The binder covered a surface of its target, a muconolactone isomerase domain-containing protein from the Bacteroidota/Chlorobiota group, made up of a helical stretch, a strand and neighbouring loops. All structures were modelled, and every binding outcome was computed from them rather than measured.

Target: MASPQLYMAELDLPVPFTQEFISLIPAQRLAIGKLMTAGAVLSISVAADRSKAWTIISAKSEEQAREIISKFPISNMIRYTLRPLFVHETVDMGLPKMSMN

Starting binder: SVREEVEELLRRARRLIEEIEEASGGDEDDFDIKLLWSIFEELEYQAEYTDDIEEVLNIIEAFLEYVEEVAEERRR

Predicted structure:
Amino acid sequence: MASPQLYMAELDLPVPFTQEFISLIPAQRLAIGKLMTAGAVLSISVAADRSKAWTIISAKSEEQAREIISKFPISNMIRYTLRPLFVHETVDMGLPKMSMN
Amino acid sequence: SVREEVEELLRRARRLIEEIEEASGGDEDDFDIKLLWSIFEELEYQAEYTDDIEEVLNIIEAFLEYVEEVAEERRR
Repeated sequence: MASPQLYMAELDLPVPFTQEFISLIPAQRLAIGKLMTAGAVLSISVAADRSKAWTIISAKSEEQAREIISKFPISNMIRYTLRPLFVHETVDMGLPKMSMN
Repeated sequence: SVREEVEELLRRARRLIEEIEEASGGDEDDFDIKLLWSIFEELEYQAEYTDDIEEVLNIIEAFLEYVEEVAEERRR
């Protein structure tokens, strides 16, 4: 049984945040929350200087991962790269994933 | 003045972010709270040093809308 593929998306955010970008943050946060609930996004991190964000996307293919990003409210204000992940290990607050290392 | 409006909106944003923290149990690792403070601190800096205070006002107005939405969400 094949597992879905994981992709690290590295997003280049506007520096500094523009009025347009800030106005989209509520919609972006809502969209990411829905994707996290659906299991399509596993994590989101933002750099301390807000210049970059990283998100791990679970998708059947790179094409599907790009489609997910294309639907972000902020998609036309960012550039990004995708890198498929061979392995991903994290501390999971929802045990028992920690027992699988 | 525009600078006075900027200062008033920043004070209002600060109060709302503090209310959001209280409503959220003081969770220092809350994603939205950290993001709000990070943006707020940047806007304070811009307000002090910008050569285009009207653009900063516009940015602060957009930011305040985001802050108000989070505050409203956390009151529920």

On the binder's second helix, F31 rested against target R29, I44 and V46, D32 formed a salt bridge with target R29, and I39 met target F17. Binder S38 hydrogen-bonded to target R50, and binder E42 paired with its charge. On the third helix, I59 lay against target Q19, A62 against target I22, Y66 against target I25 and P26, and E69 against target P26. This design was the first incumbent, and each candidate carried substitutions in the incumbent of the time.

The takeaway for R3K was that predicted binding held steady. Neither arginine nor lysine at this first-helix position kept any contact with the target, and the incumbent stayed.

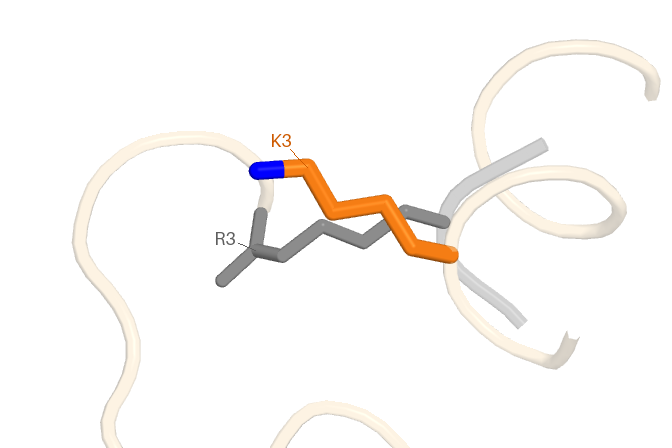
R3K, with no target residue near enough to draw; close-ups show old side chains in gray, new ones in orange and target residues in blue. Each close-up shows one of several predicted models, with close polar atoms joined by dashes; a bond that most other predictions lack is treated as absent in the text.

In the modelled complex, Q46F+N58Y+I59L was a strongly affinity-reducing change. Binder Q46 had grazed target P16, while N58 and I59 had bordered target Q19. The candidate had no reliable placement on the target, so the loss could not be traced to one substitution.

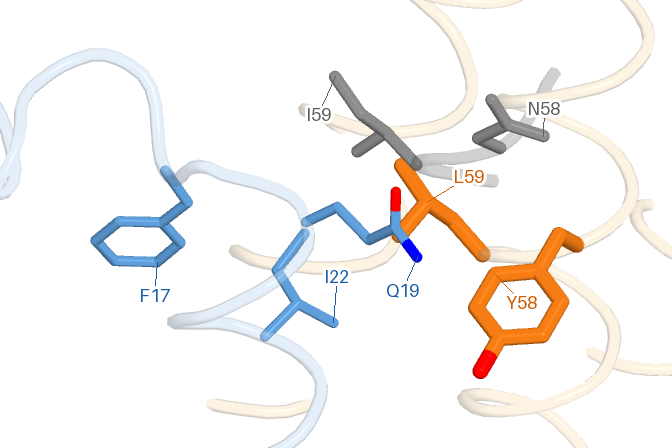
I59L and N58Y near target F17, Q19 and I22.

As a result of N58F, predicted affinity decreased. The phenylalanine settled against target Q19, which the asparagine had only brushed. Added contact did not help, perhaps because a large nonpolar ring was a poor partner for that polar side chain.

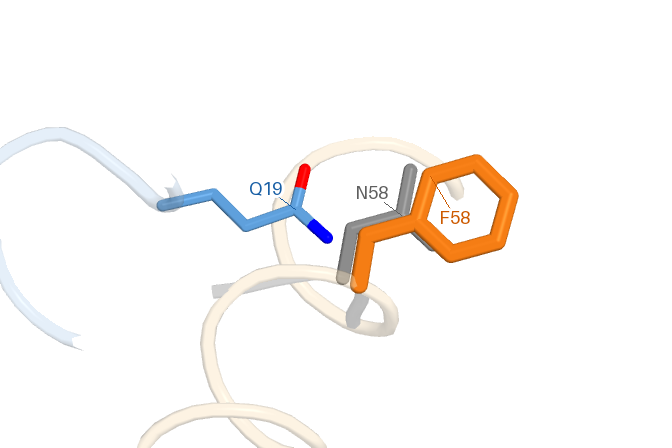
N58F beside target Q19.

For I59R, the prediction was that binding deteriorated sharply. Isoleucine had packed against target Q19, whereas the arginine variant could not be placed with confidence. A long, charged side chain probably fitted badly where a compact hydrocarbon had sat.

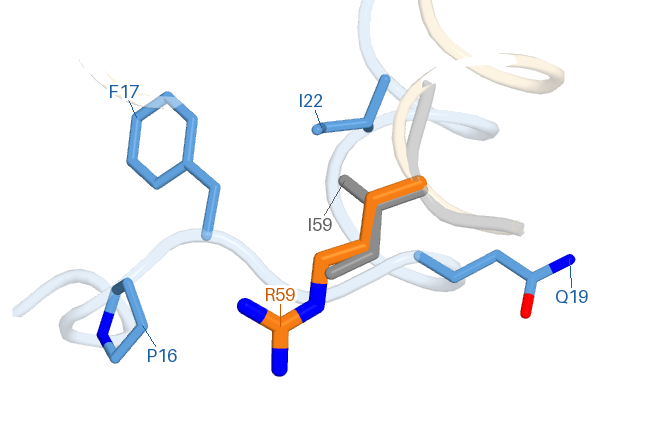
I59R laid onto the earlier pose, near target P16, F17, Q19 and I22.

F31Q+Q46L was computed to be a strongly affinity-reducing change, with no dependable binding position. It removed the ring lying on target R29, I44 and V46, a plausible cause, but also altered the binder's light touch on target P16.

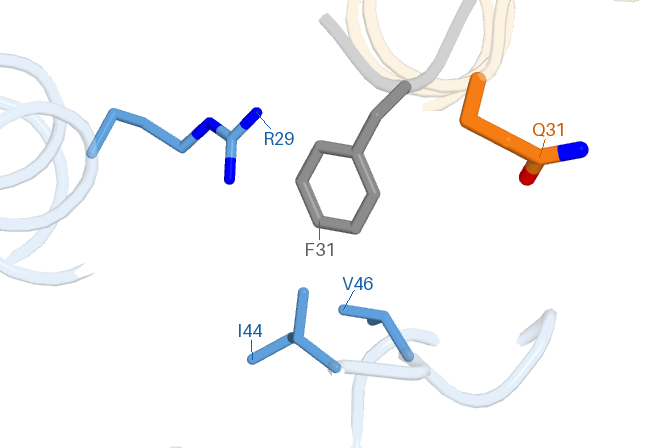
F31Q laid onto the earlier pose, near target R29, I44 and V46.

With F31W+E42A+E69V, predicted affinity fell steeply. W31 and V69 kept no stable target contact, and A42 touched target F17 and R50 but could not form the salt bridge. Binder L35 reached target R29, while binder Q46 packed on target P16 and hydrogen-bonded to the backbone of target F17. These gains apparently did not cover the losses.

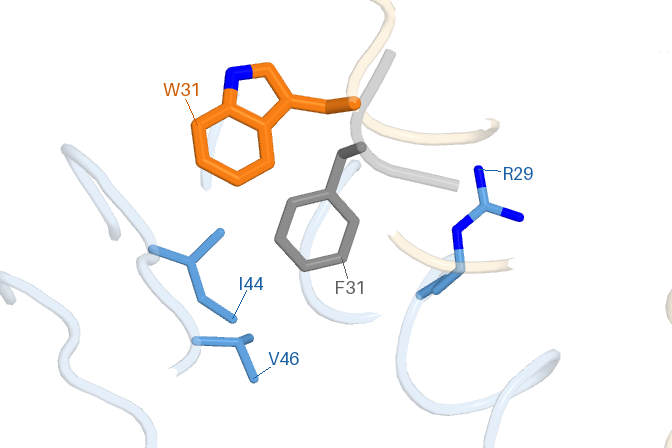
F31W with target R29, I44 and V46.

The takeaway for A62Q was that predicted binding deteriorated. Alanine had sat against target I22; glutamine met target Q19 and S23 instead, and binder E69 lost target P26. This suggested that a small side chain let the two helices lie close together.

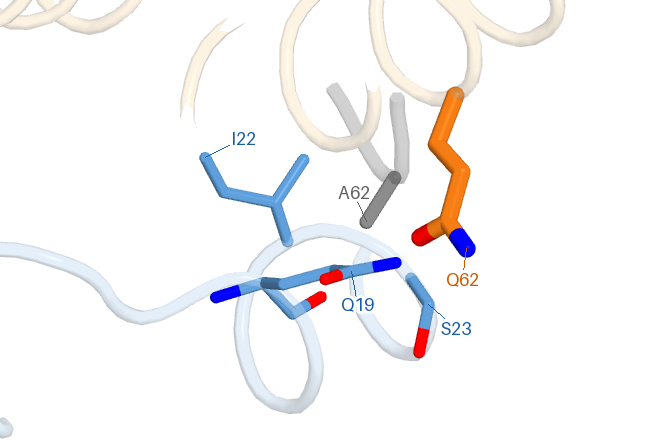
A62Q with target Q19, I22 and S23.

In the model, F31Y+S38K was a strongly affinity-reducing change and gave no trustworthy pose. It added a hydroxyl beside nonpolar target I44 and V46, and replaced a hydrogen-bond partner of target R50 with a like charge. Either could have been responsible.

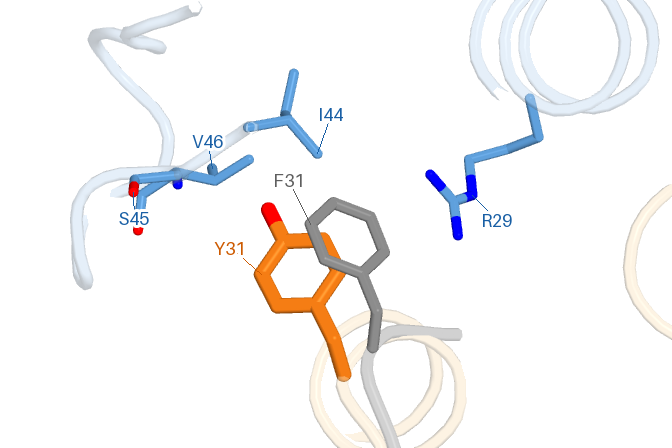
F31Y laid onto the earlier pose, near target R29, I44, S45 and V46.

As a result of F31T+S38K+E69Q, computed affinity dropped heavily, and the binder's placement was again uncertain. The ring at 31 was gone, lysine again replaced the serine bonded to target R50, and the residue facing target P26 lost its charge. Their effects could not be separated.

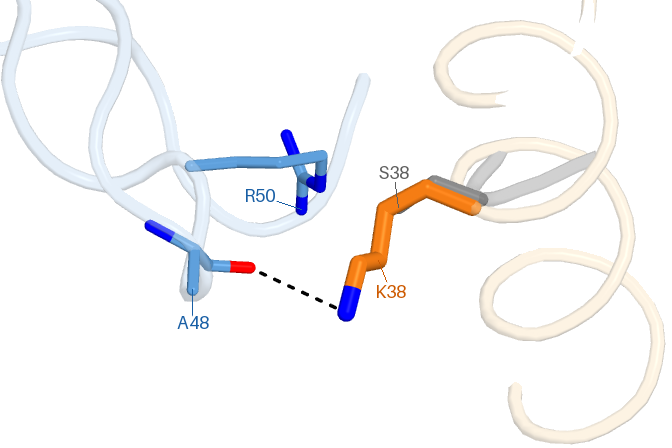
S38K near target A48 and R50.

For F31K, predicted binding deteriorated sharply, leaving no credible pose. This candidate isolated position 31. Lysine presumably could not replace the ring's packing on target I44 and V46, and its charge would have been unwelcome beside target R29.

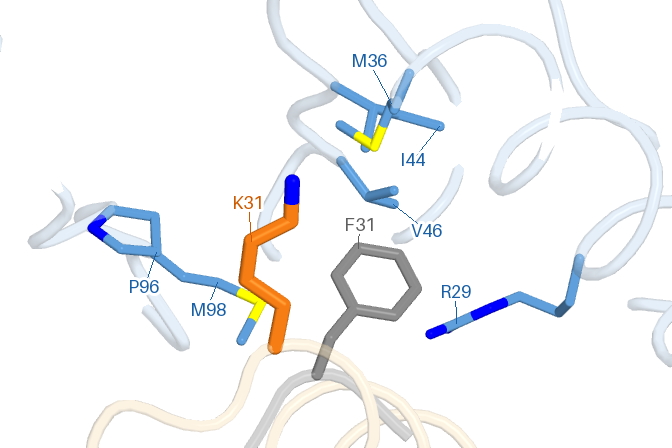
F31K with target residues including R29, I44 and V46.

For the binder on its target, I59L was predicted to be an affinity-enhancing change. Leucine kept the contact with target Q19 and added target T18, while binder I39 gained target R50. The differently branched hydrocarbon seemed to fit better, which pointed to the aromatic substitutions as the trouble in Q46F+N58Y+I59L. This candidate became the incumbent.

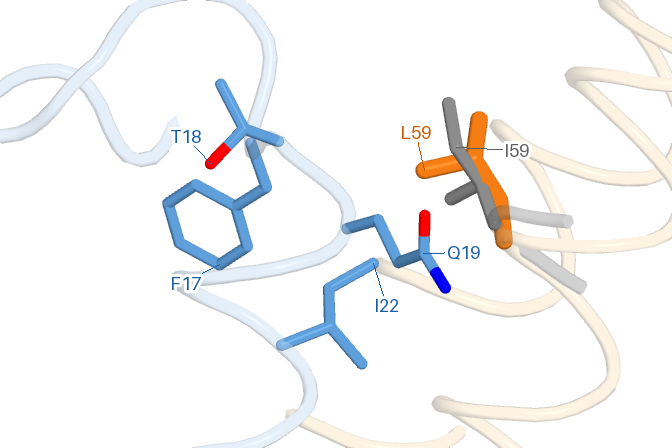
I59L with target F17, T18, Q19 and I22.

With F31D+S38T+E42D, predicted affinity decreased greatly, and no firm pose emerged. Aspartate put a charge where the ring had covered target I44 and V46, and both polar partners of target R50 changed shape at the same time. No single cause could be assigned.

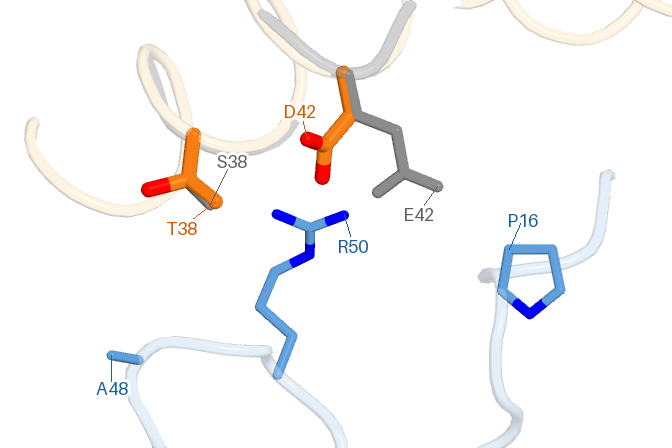
E42D and S38T laid onto the earlier pose, near target P16, A48 and R50.

The takeaway for N58G+E69A was that predicted binding improved. Glycine, like asparagine, only skimmed target Q19. Alanine packed against target P26, which the incumbent's glutamate had scarcely reached. A methyl group plausibly suited the proline ring better than a carboxylate, though neither substitution was tested alone. Both passed into the new incumbent.

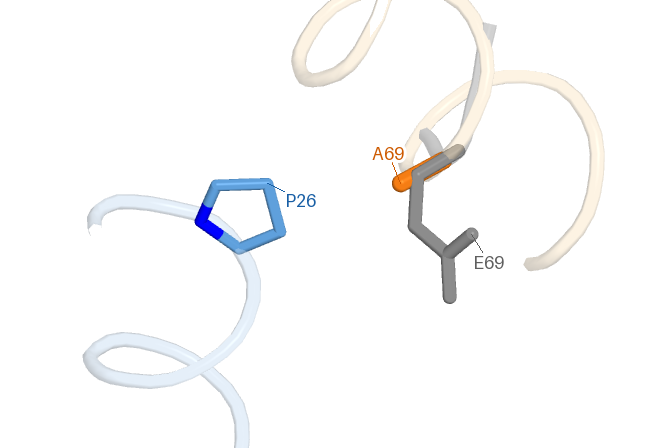
E69A beside target P26.

E42Y+L59Y was modelled as a strongly affinity-reducing change, without a convincing placement. One tyrosine removed the charge that paired with target R50, and the other brought bulk where leucine had fitted against target T18 and Q19. Either might have sufficed.

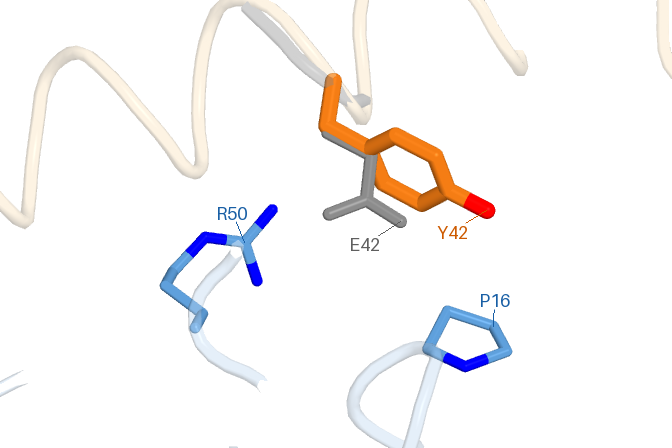
E42Y laid onto the earlier pose, near target P16 and R50.

As a result of Y66F, predicted affinity fell steeply. The ring still lay on target I25 and P26 and now touched target R29 too. That arginine gained a salt bridge with binder E73 and lost its contact with binder F31. The hydroxyl appeared to matter, but these shifts did not clearly explain so large a loss.

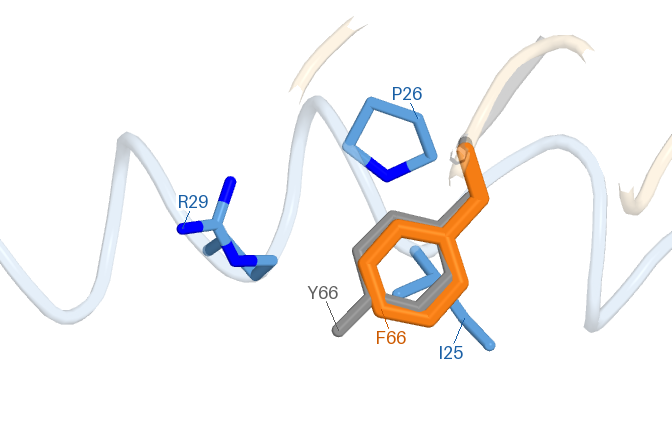
Y66F with target I25, P26 and R29.

For F31M+I39L+E42D, computed binding deteriorated sharply. Methionine kept target R29 and I44 but missed V46. Binder L39 still met target F17 and R50, and D42 preserved the salt bridge. Poorer coverage of the strand was a possible reason, although position 31 was not changed alone.

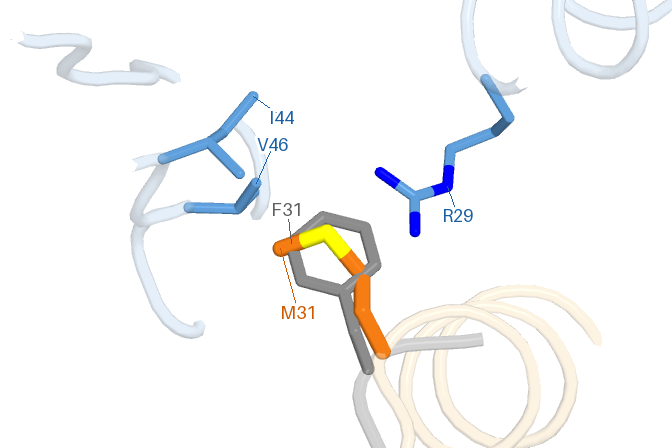
F31M with target R29, I44 and V46.

In the modelled complex, I39L+E42D+Y66R was a strongly affinity-reducing change, and the pose was unresolved. Arginine replaced the ring on target I25 and P26. Because I39L+E42D had also been part of the preceding loss, that pair remained under suspicion too.

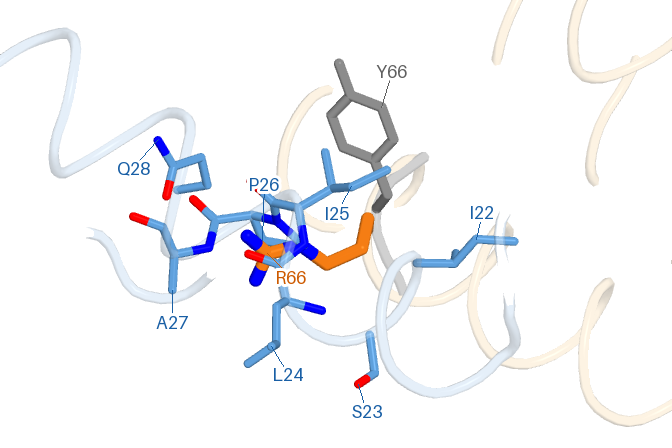
Y66R laid onto the earlier pose, near target residues including I22, I25 and P26.

With L36M+F63L+E73R, predicted affinity increased. Position 36 stayed clear of the target, position 63 still only grazed target I22, and R73 made faint new contact with target L30. Binder L35 gained packing on target I25, while binder A62 lost a contact with target S23. The changes may have helped indirectly by reseating the helices, but the contacts singled out none of them. This candidate became the incumbent.

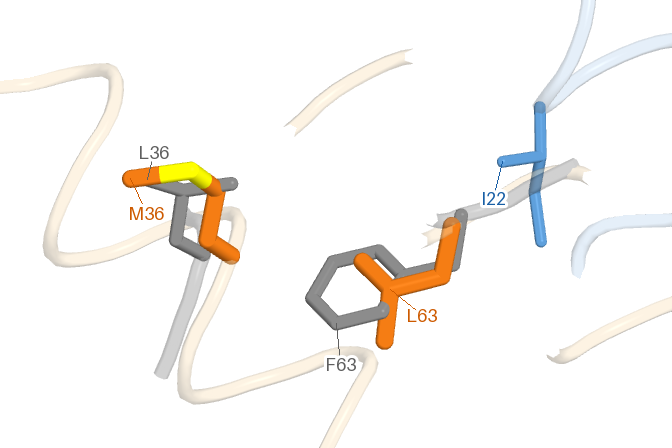
F63L and L36M, with target I22.

That design was the best overall, carrying L36M+N58G+I59L+F63L+E69A+E73R. It had a confidently modelled interface and was predicted to bind far better than the start.

Final binder: SVREEVEELLRRARRLIEEIEEASGGDEDDFDIKLMWSIFEELEYQAEYTDDIEEVLGLIEALLEYVEAVAERRRR

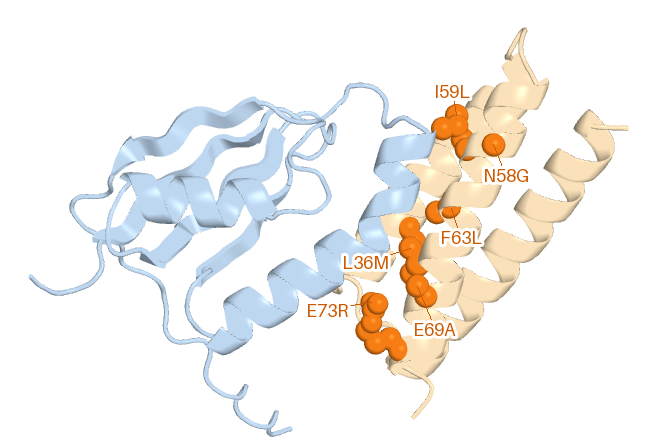
The final complex, with the target pale blue, the binder pale orange and side chains that differ from the start as orange spheres.

The predictions favored closely fitted nonpolar packing, flanked by acidic partners for the target's arginines. On the binder's second helix, that meant phenylalanine at 31 against target R29, I44 and V46, leucine at 35 against target I25, and isoleucine at 39 against target F17. Binder D32 paired with target R29, while S38 and E42 held target R50. Every candidate that altered 31, 38, 39 or 42 fared far worse, though only 31 was tested alone.

On the third helix, the predictions favored leucine at 59 against target T18 and Q19, a small alanine at 62 against target I22, and tyrosine at 66 over target I25 and P26. Alanine at 69, against target P26, was favored in company with glycine at 58. The changes to avoid were a positive charge at 31 or 59, an aromatic ring at 58, a longer polar side chain at 62 and removal of the hydroxyl at 66.